Mutational analysis of a minibinder against a DUF4124 domain-containing protein

The target is a DUF4124 domain-containing protein from Enterobacteriaceae. Its binding site comprises a strand running from Lys61 to Tyr69, a basic cluster formed by Lys117, Lys126 and Arg130, and a small patch at Ser151 and Tyr152.

Target sequence: MKCILYFLFLMFSVCSYADEYQPDIYYKLQWSASNGSVNDLNIFLKYNQLHVEATNRNLHKKLWSLNDYVQSCNLDVELNIIPDSLEAIDLFGNGDFVVLFAYKIGCIGGIDPVDVKYFAFYKGQKYALRGIELFISNDGVDEGYNPPIPSYNLKSNKILFNYMQGRWSLIATRIMF

Starting 69-residue minibinder: MVIKEKRFGDLLVQVSDDNDLTVIYKDGASFTSEPKEGSVEVTVTEDDGKYVVRYDILKKEITKEPLKD

A model of the two together, with the target as the first chain:
């Protein structure tokens, strides 16, 4: 008799646990590979966690993934894709697409500038441009602004570096009234 | 640039000069995680369970341990 009552309580607890795995925000991008295959980029944001997956649709095969998160934050969690940054382009004209996206990440009080991470994935390699937002307000531009820092492999790829660097101000600038 | 590399069976683990940790499967799929305070981790799923691949930035050591609940 008592065993039946405990069984019901366990089932209720299991149902509550399952709801915690749903993403809060989702982005998708599709592009075609040079061999005619279709690839998908899926970006999942859940609370303080970011998960990015690239898959080949035709082969049902994962190509690469990226994880990031905001560690233990007693302030405000900032973790957001910058929508205008999300693209796939044949930058080199060779049929091998570059997949690019940027996001803001930080544990921030008030309106302080946050970190921006800007990535390109090309031929299985991650290239990074990392920095901080530039504020432009009624009081002018932040005088202490430092330019973003490229990863070593990005410095060695001048075409890709120039492309990402040229887009940085569009991606990482926040205008405040 | 790869500054450190280690194999665990069919997994190739690489660390970049930015301390990015990349796990590469035999079929060429790669899994990357951004570094955090003193270390960087990637969770991998294999036939016999889940594992954490970690690079300790101070010790400069790559480890692979079963994931514990």

All structures and binding effects described here are model predictions, not experimental observations. Of the residues discussed, those numbered below 50 are the binder's and the rest are the target's.

Initially, the binder's fourth strand pairs with the target's strand through the backbones of Ser30 and Thr32, followed by Glu34. The side chains of Asp20 and Glu34 face the basic cluster, and Lys36 meets Asp68. Each trial mutates the parent, meaning the best design so far, and is compared with it.

Trial 1. Asp20→Gln + Asp27→Thr + Lys36→Ile is computed to be strongly unfavorable. No reliable pose emerges. In the parent, Asp20 forms salt bridges with the target's Lys126 and Arg130, Asp27 lies against Lys61, and Lys36 pairs with Asp68. All these charges go at once, so their contributions cannot be separated.

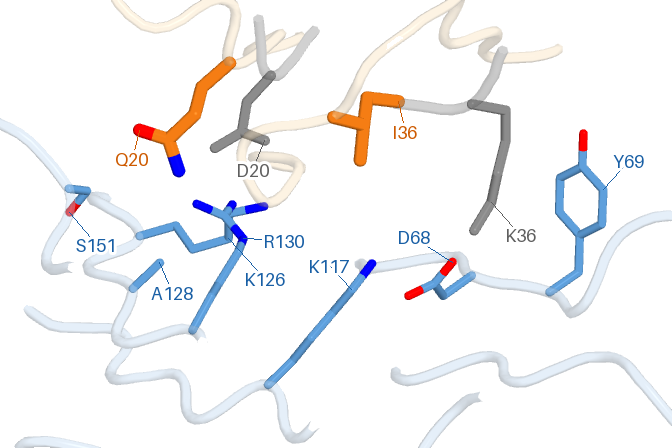
Lys36→Ile and Asp20→Gln overlaid on the parent's pose near Asp68, Lys126 and Arg130, with old side chains gray, new ones orange and target residues blue. Here and below, any dashes link polar atoms that lie close in one sampled model; the discussion ignores those that don't recur across predictions.

Trial 2. With Glu34→Arg, predicted affinity is much lower. The parent's loop glutamate rests on the target's Phe119 and forms salt bridges with Lys117, Lys126 and Arg130. The variant cannot be placed confidently, plausibly because arginine brings positive charge into an already positive site.

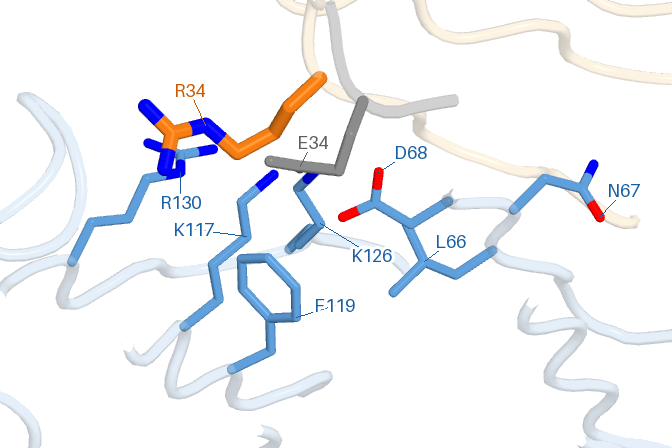
Glu34→Arg overlaid on the parent's pose, beside target Lys117, Phe119, Lys126 and Arg130.

Trial 3. Glu34→Lys also gives a far lower predicted affinity. Again no dependable pose is found. Although the target's acidic Asp68 is close by, the surrounding basic residues appear to decide which charge suits this position.

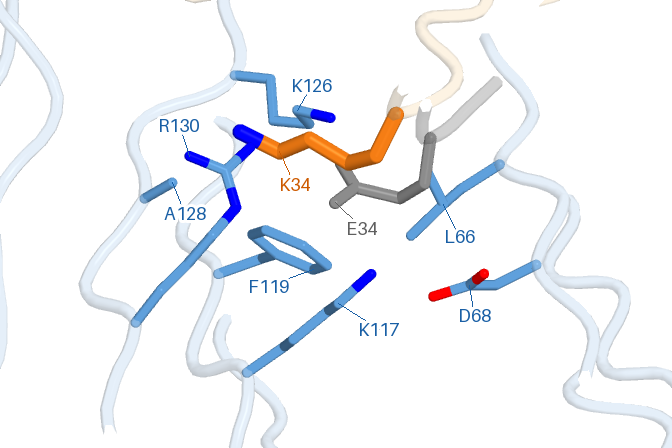
Glu34→Lys overlaid on the parent's pose, among target Asp68, Lys117, Lys126 and Arg130.

Trial 4. The combination Asp18→Pro + Glu34→Ala + Glu37→Lys is computed to be highly unfavorable. The binding mode becomes uncertain. In the parent, Asp18 contacts the target's Ser151 and Glu37 only grazes Gln71. Alanine cannot replace the salt bridges of Glu34, a likely cause, though the other mutations may contribute.

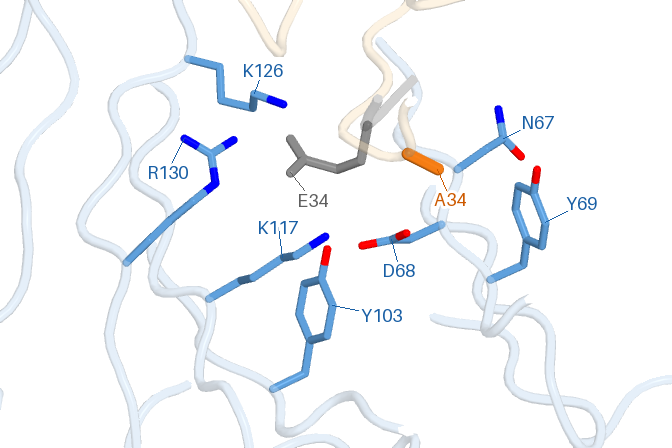
Glu34→Ala with target Asp68, Lys117, Lys126 and Arg130.

Trial 5. Asp18→Arg lowers predicted affinity. A loop aspartate lying against the target's Ser151 becomes long and cationic, and the pose is no longer well defined. The nearby Lys126 and Arg130 may disfavor the added positive charge, but that modest original contact explains little.

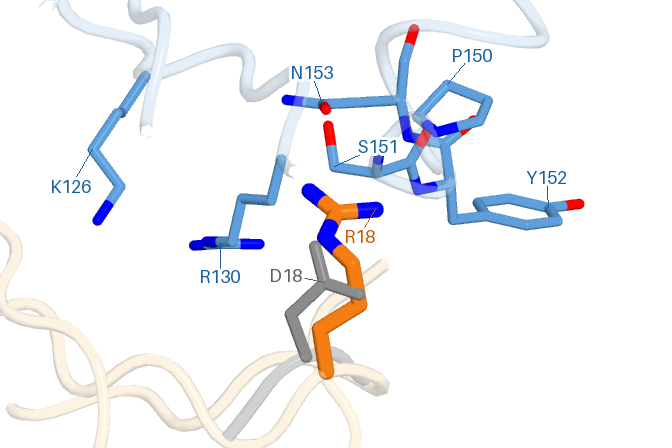
Asp18→Arg overlaid on the parent's pose, near target Lys126, Arg130, Ser151 and Tyr152.

Trial 6. Glu34→Tyr is computed to be unfavorable. An aromatic ring might in principle sit against the target's Phe119 or its cationic side chains, yet no trustworthy pose results. Since tyrosine is neutral, the loss suggests that the site needs the carboxylate, beyond merely rejecting positive charge.

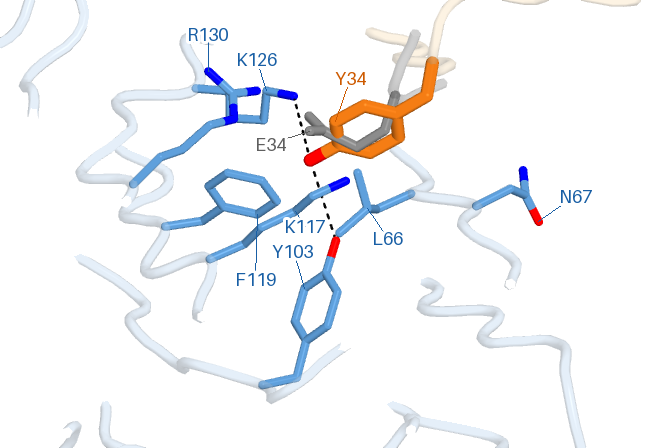
Glu34→Tyr with target Lys117, Phe119, Lys126 and Arg130.

Trial 7. For Asp17→Glu + Ser30→Val, predicted affinity is higher. Glu17 keeps the contact with the target's Tyr152, while the strand pairing shifts: Ala29 takes over the backbone hydrogen bonds to Leu63 and Ser65, and Val30 makes only glancing contact. Phe31 moves from Lys62 to Trp64, and the Asp20–Arg130 and Thr32–Ser65 bonds are lost. These exchanges do not clearly explain the gain. The variant becomes the parent.

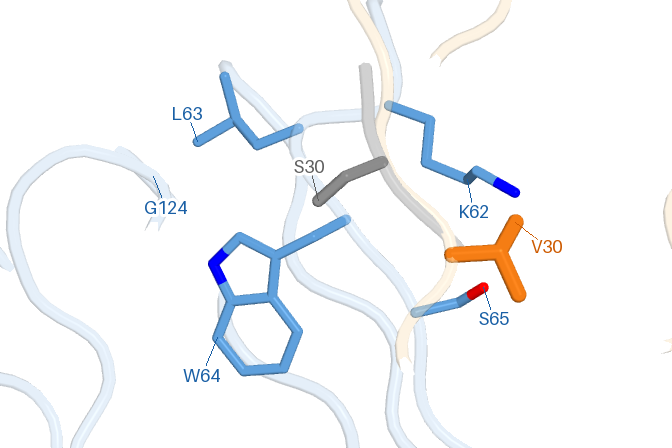
Ser30→Val beside target Lys62, Leu63, Trp64 and Ser65.

Trial 8. Val30→Ser + Ser33→Ala brings a large fall in predicted affinity. The binder adopts a different pose, with Ser30 lacking any stable contact. The parent's Ser33 hydrogen-bonds to the target's Asp68 and the backbone of Asn67, whereas Ala33 only brushes His51 and Ser65. Losing the hydroxyl may loosen this end of the strand.

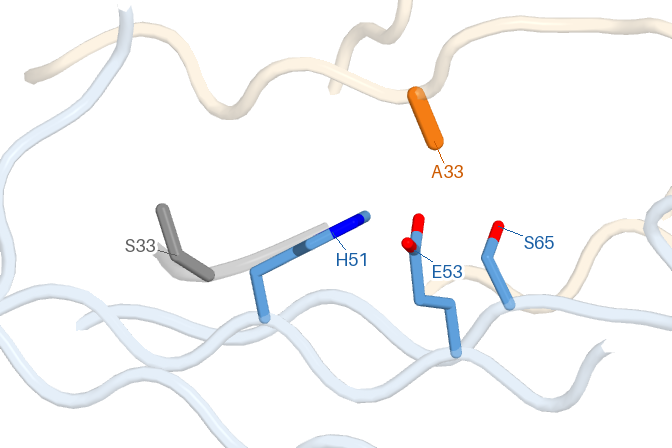
Ser33→Ala near target His51, Glu53 and Ser65, with the parent overlaid on the new pose.

Trial 9. Glu17→Ser + Asp27→Gln + Ala29→Arg is computed to be very unfavorable. In a different pose, residue 17 leaves the target's Tyr152 for Asp68, Tyr69 and Lys117. Gln27 loses the salt bridge to Lys61, and Arg29 loses the pairing with Leu63 and Ser65. A more positive binder surface may suit Lys61 and Lys62 poorly, although no mutation is isolated.

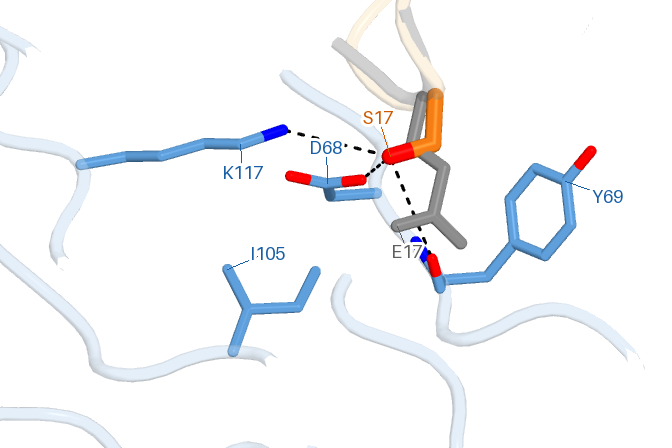
Glu17→Ser near target Asp68, Tyr69 and Lys117, with the parent overlaid on the new pose.

Trial 10. Arg7→Lys + Val30→Ser + Glu46→Gln is computed to be favorable. The original strand register returns: Ser30 pairs with the target's Leu63 and Ser65, Thr32 regains Ser65, and Asp20 regains Arg130. Residues 7 and 46 have no persistent target contact, but an indirect role is possible. Because Val30→Ser also appears in trial 8, Ser33→Ala is the likelier source of that loss. All three mutations are carried forward.

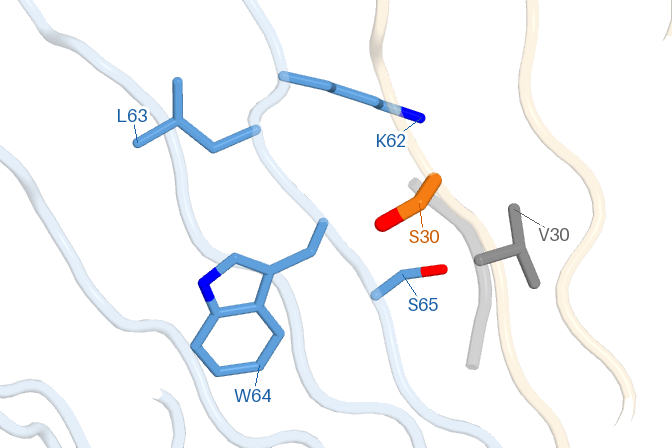
Val30→Ser alongside the target strand from Lys62 to Ser65.

Trial 11. Predicted affinity drops sharply with Asp18→Glu + Asp20→Val + Glu34→Leu. No convincing pose remains. The parent's Asp18 hydrogen-bonds to the backbone of the target's Tyr152, which a longer side chain might disturb. Probably more serious, both carboxylates paired with the basic cluster become hydrocarbon side chains.

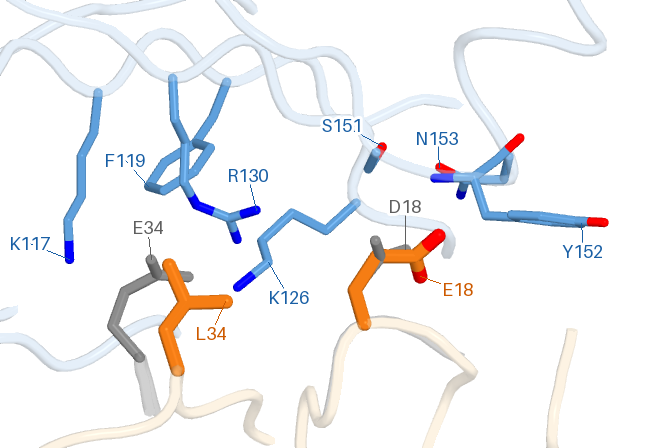
Glu34→Leu and Asp18→Glu overlaid on the parent's pose, near target Lys117, Arg130, Ser151 and Tyr152.

Trial 12. Glu17→Arg + Phe31→Met + Glu34→His results in lower predicted affinity. Arg17 still contacts the target's Tyr152, while Met31 lies against Trp64 and Phe121 as the strand pairing slips toward Ala29. His34 touches Lys117 but makes none of the glutamate's salt bridges, a loss that the new packing apparently does not offset.

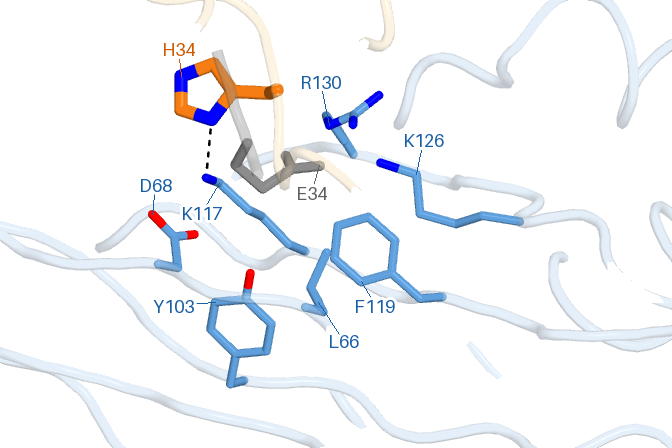
Glu34→His with target Lys117, Phe119, Lys126 and Arg130.

Trial 13. The single mutation Ala29→Ser is computed to be strongly unfavorable. Serine lies against the target's Lys62 just as alanine does. Elsewhere, Phe31 gains contact with Asn67 and Glu34 stops packing against Lys117. Such small differences do not account for so large an effect.

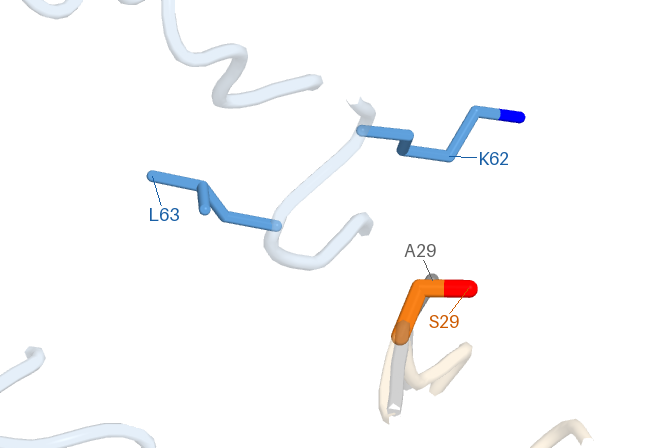
Ala29→Ser next to target Lys62 and Leu63.

Trial 14. Gly28→Ala + Ser30→Asn + Lys36→Val leaves predicted affinity essentially unchanged. Ala28 contacts the target's Lys62 and Leu63, Asn30 hydrogen-bonds to Lys62 and Ser65, and the backbone pairing moves to Ala29. Val36 gives up the lysine's contacts with Asp68, Tyr69 and Gln71. Gains and losses may cancel, and the parent is retained.

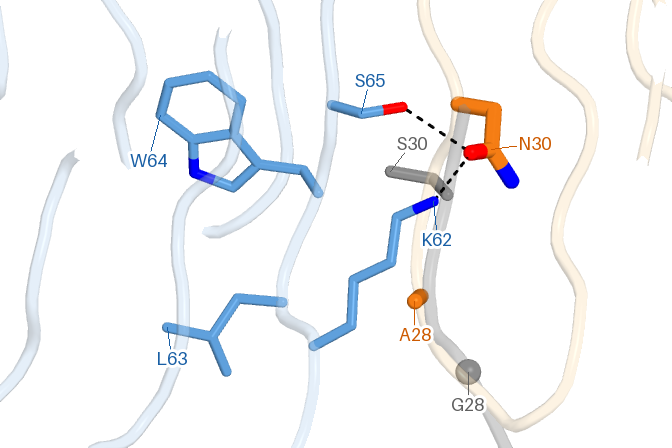
Ser30→Asn and Gly28→Ala against target Lys62, Leu63, Trp64 and Ser65.

Trial 15. With Phe31→Asp, predicted affinity is much higher. The phenyl ring on the pairing strand lies against the target's Lys62 and Ser65 but cannot satisfy their polar groups. Aspartate forms a salt bridge with the lysine and a hydrogen bond with the serine, suggesting a better match to this polar surface. This variant becomes the parent.

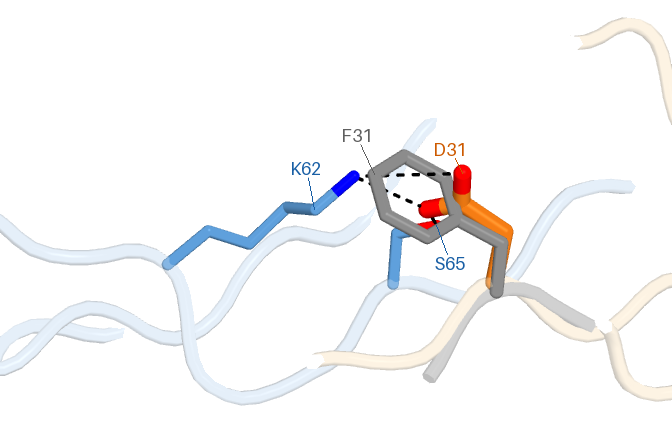
Phe31→Asp with target Lys62 and Ser65.

Trial 16. Asp31→Ser is computed to be roughly neutral. Serine hydrogen-bonds to the same target residues, Lys62 and Ser65, while Asp20 adds packing against Lys126 and Thr32 against Phe121. A small hydrogen-bonding side chain therefore seems sufficient here, even without a charge. Asp31 is kept.

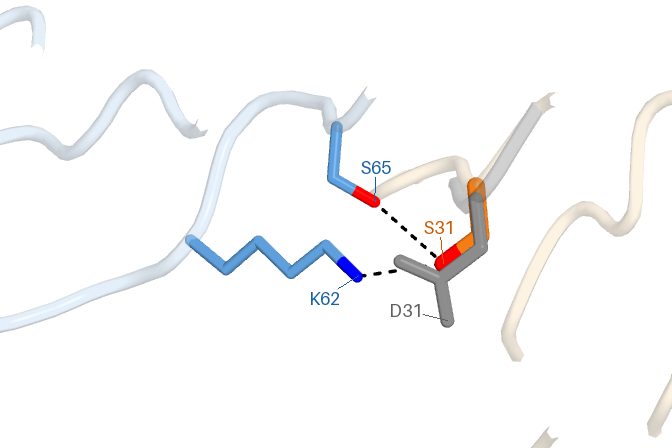
Asp31→Ser with target Lys62 and Ser65.

Trial 17. Val2→Pro + Lys36→Pro markedly lowers predicted affinity. Residue 2 makes no lasting target contact in either form. Pro36 still touches the target's Tyr69 but loses the hydrogen bond to its backbone and the salt bridge to Asp68. Since trial 14 tolerates losing these, proline's backbone constraint, at either position, may matter more.

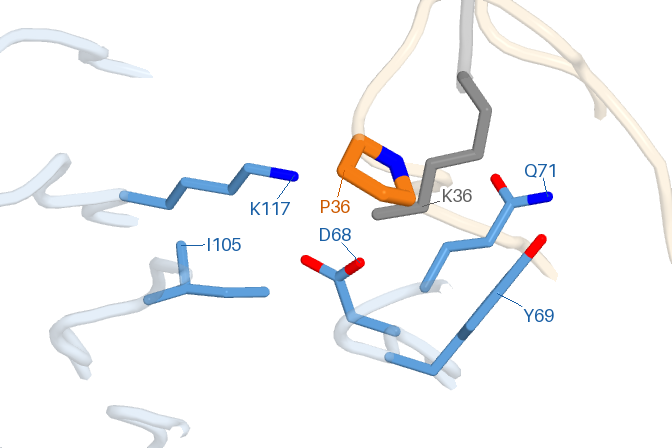
Lys36→Pro near target Asp68, Tyr69 and Gln71.

Trial 18. Tyr25→Val + Asp31→Asn + Glu34→Gly is computed to be highly unfavorable. The complex has no well-supported pose. Tyr25 only skims the target's Lys62 in the parent, and asparagine could still hydrogen-bond at position 31. Removing the Glu34 side chain is thus the most plausible cause, though it is not tested alone.

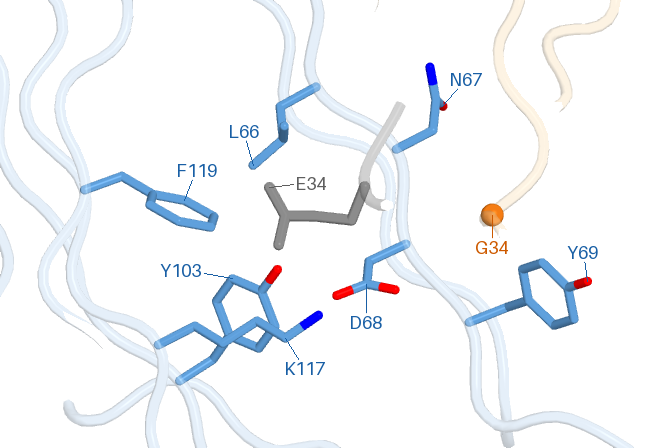
Glu34→Gly overlaid on the parent's pose, near target Asn67, Asp68, Lys117 and Phe119.

The best design overall comes from trial 15 and differs from the start by Arg7→Lys + Asp17→Glu + Phe31→Asp + Glu46→Gln. Its predicted affinity is far higher than the starting design's, and its interface is modelled with confidence.

Final sequence: MVIKEKKFGDLLVQVSEDNDLTVIYKDGASDTSEPKEGSVEVTVTQDDGKYVVRYDILKKEITKEPLKD

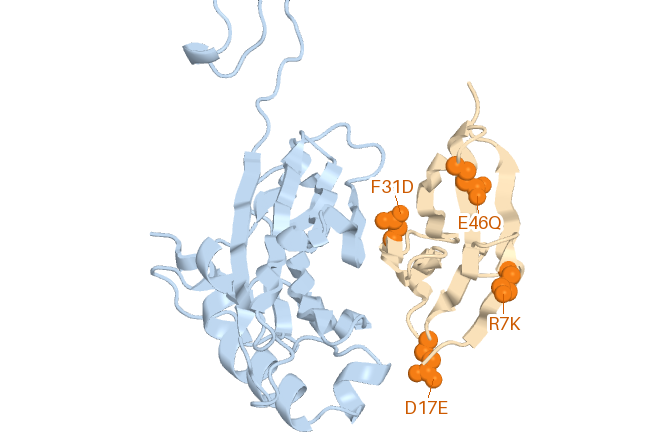
The final complex, with the target pale blue, the binder pale orange and side chains that differ from the start shown as orange spheres.

For this target, the predictions favor a binder strand that pairs with Leu63, Ser65 and Asn67, here through the backbones of residues 30, 32 and 34. The clearest side-chain preference is glutamate at position 34, facing the target's Lys117, Lys126 and Arg130, since every variant lacking it fares worse. Position 31 favors a small polar residue, aspartate or serine, that can engage Lys62 and Ser65.

Alanine is preferred to serine at position 29, and aspartate to arginine at position 18, beside the contact of Glu17 with the target's Tyr152. Asp20, Asp27 and Ser33 appear worth keeping, although they are changed only in combinations, while Lys36 makes good contacts but seems replaceable. The predictions argue against positive or uncharged side chains at position 34, phenylalanine at position 31 and, more tentatively, new prolines in the binder's loops.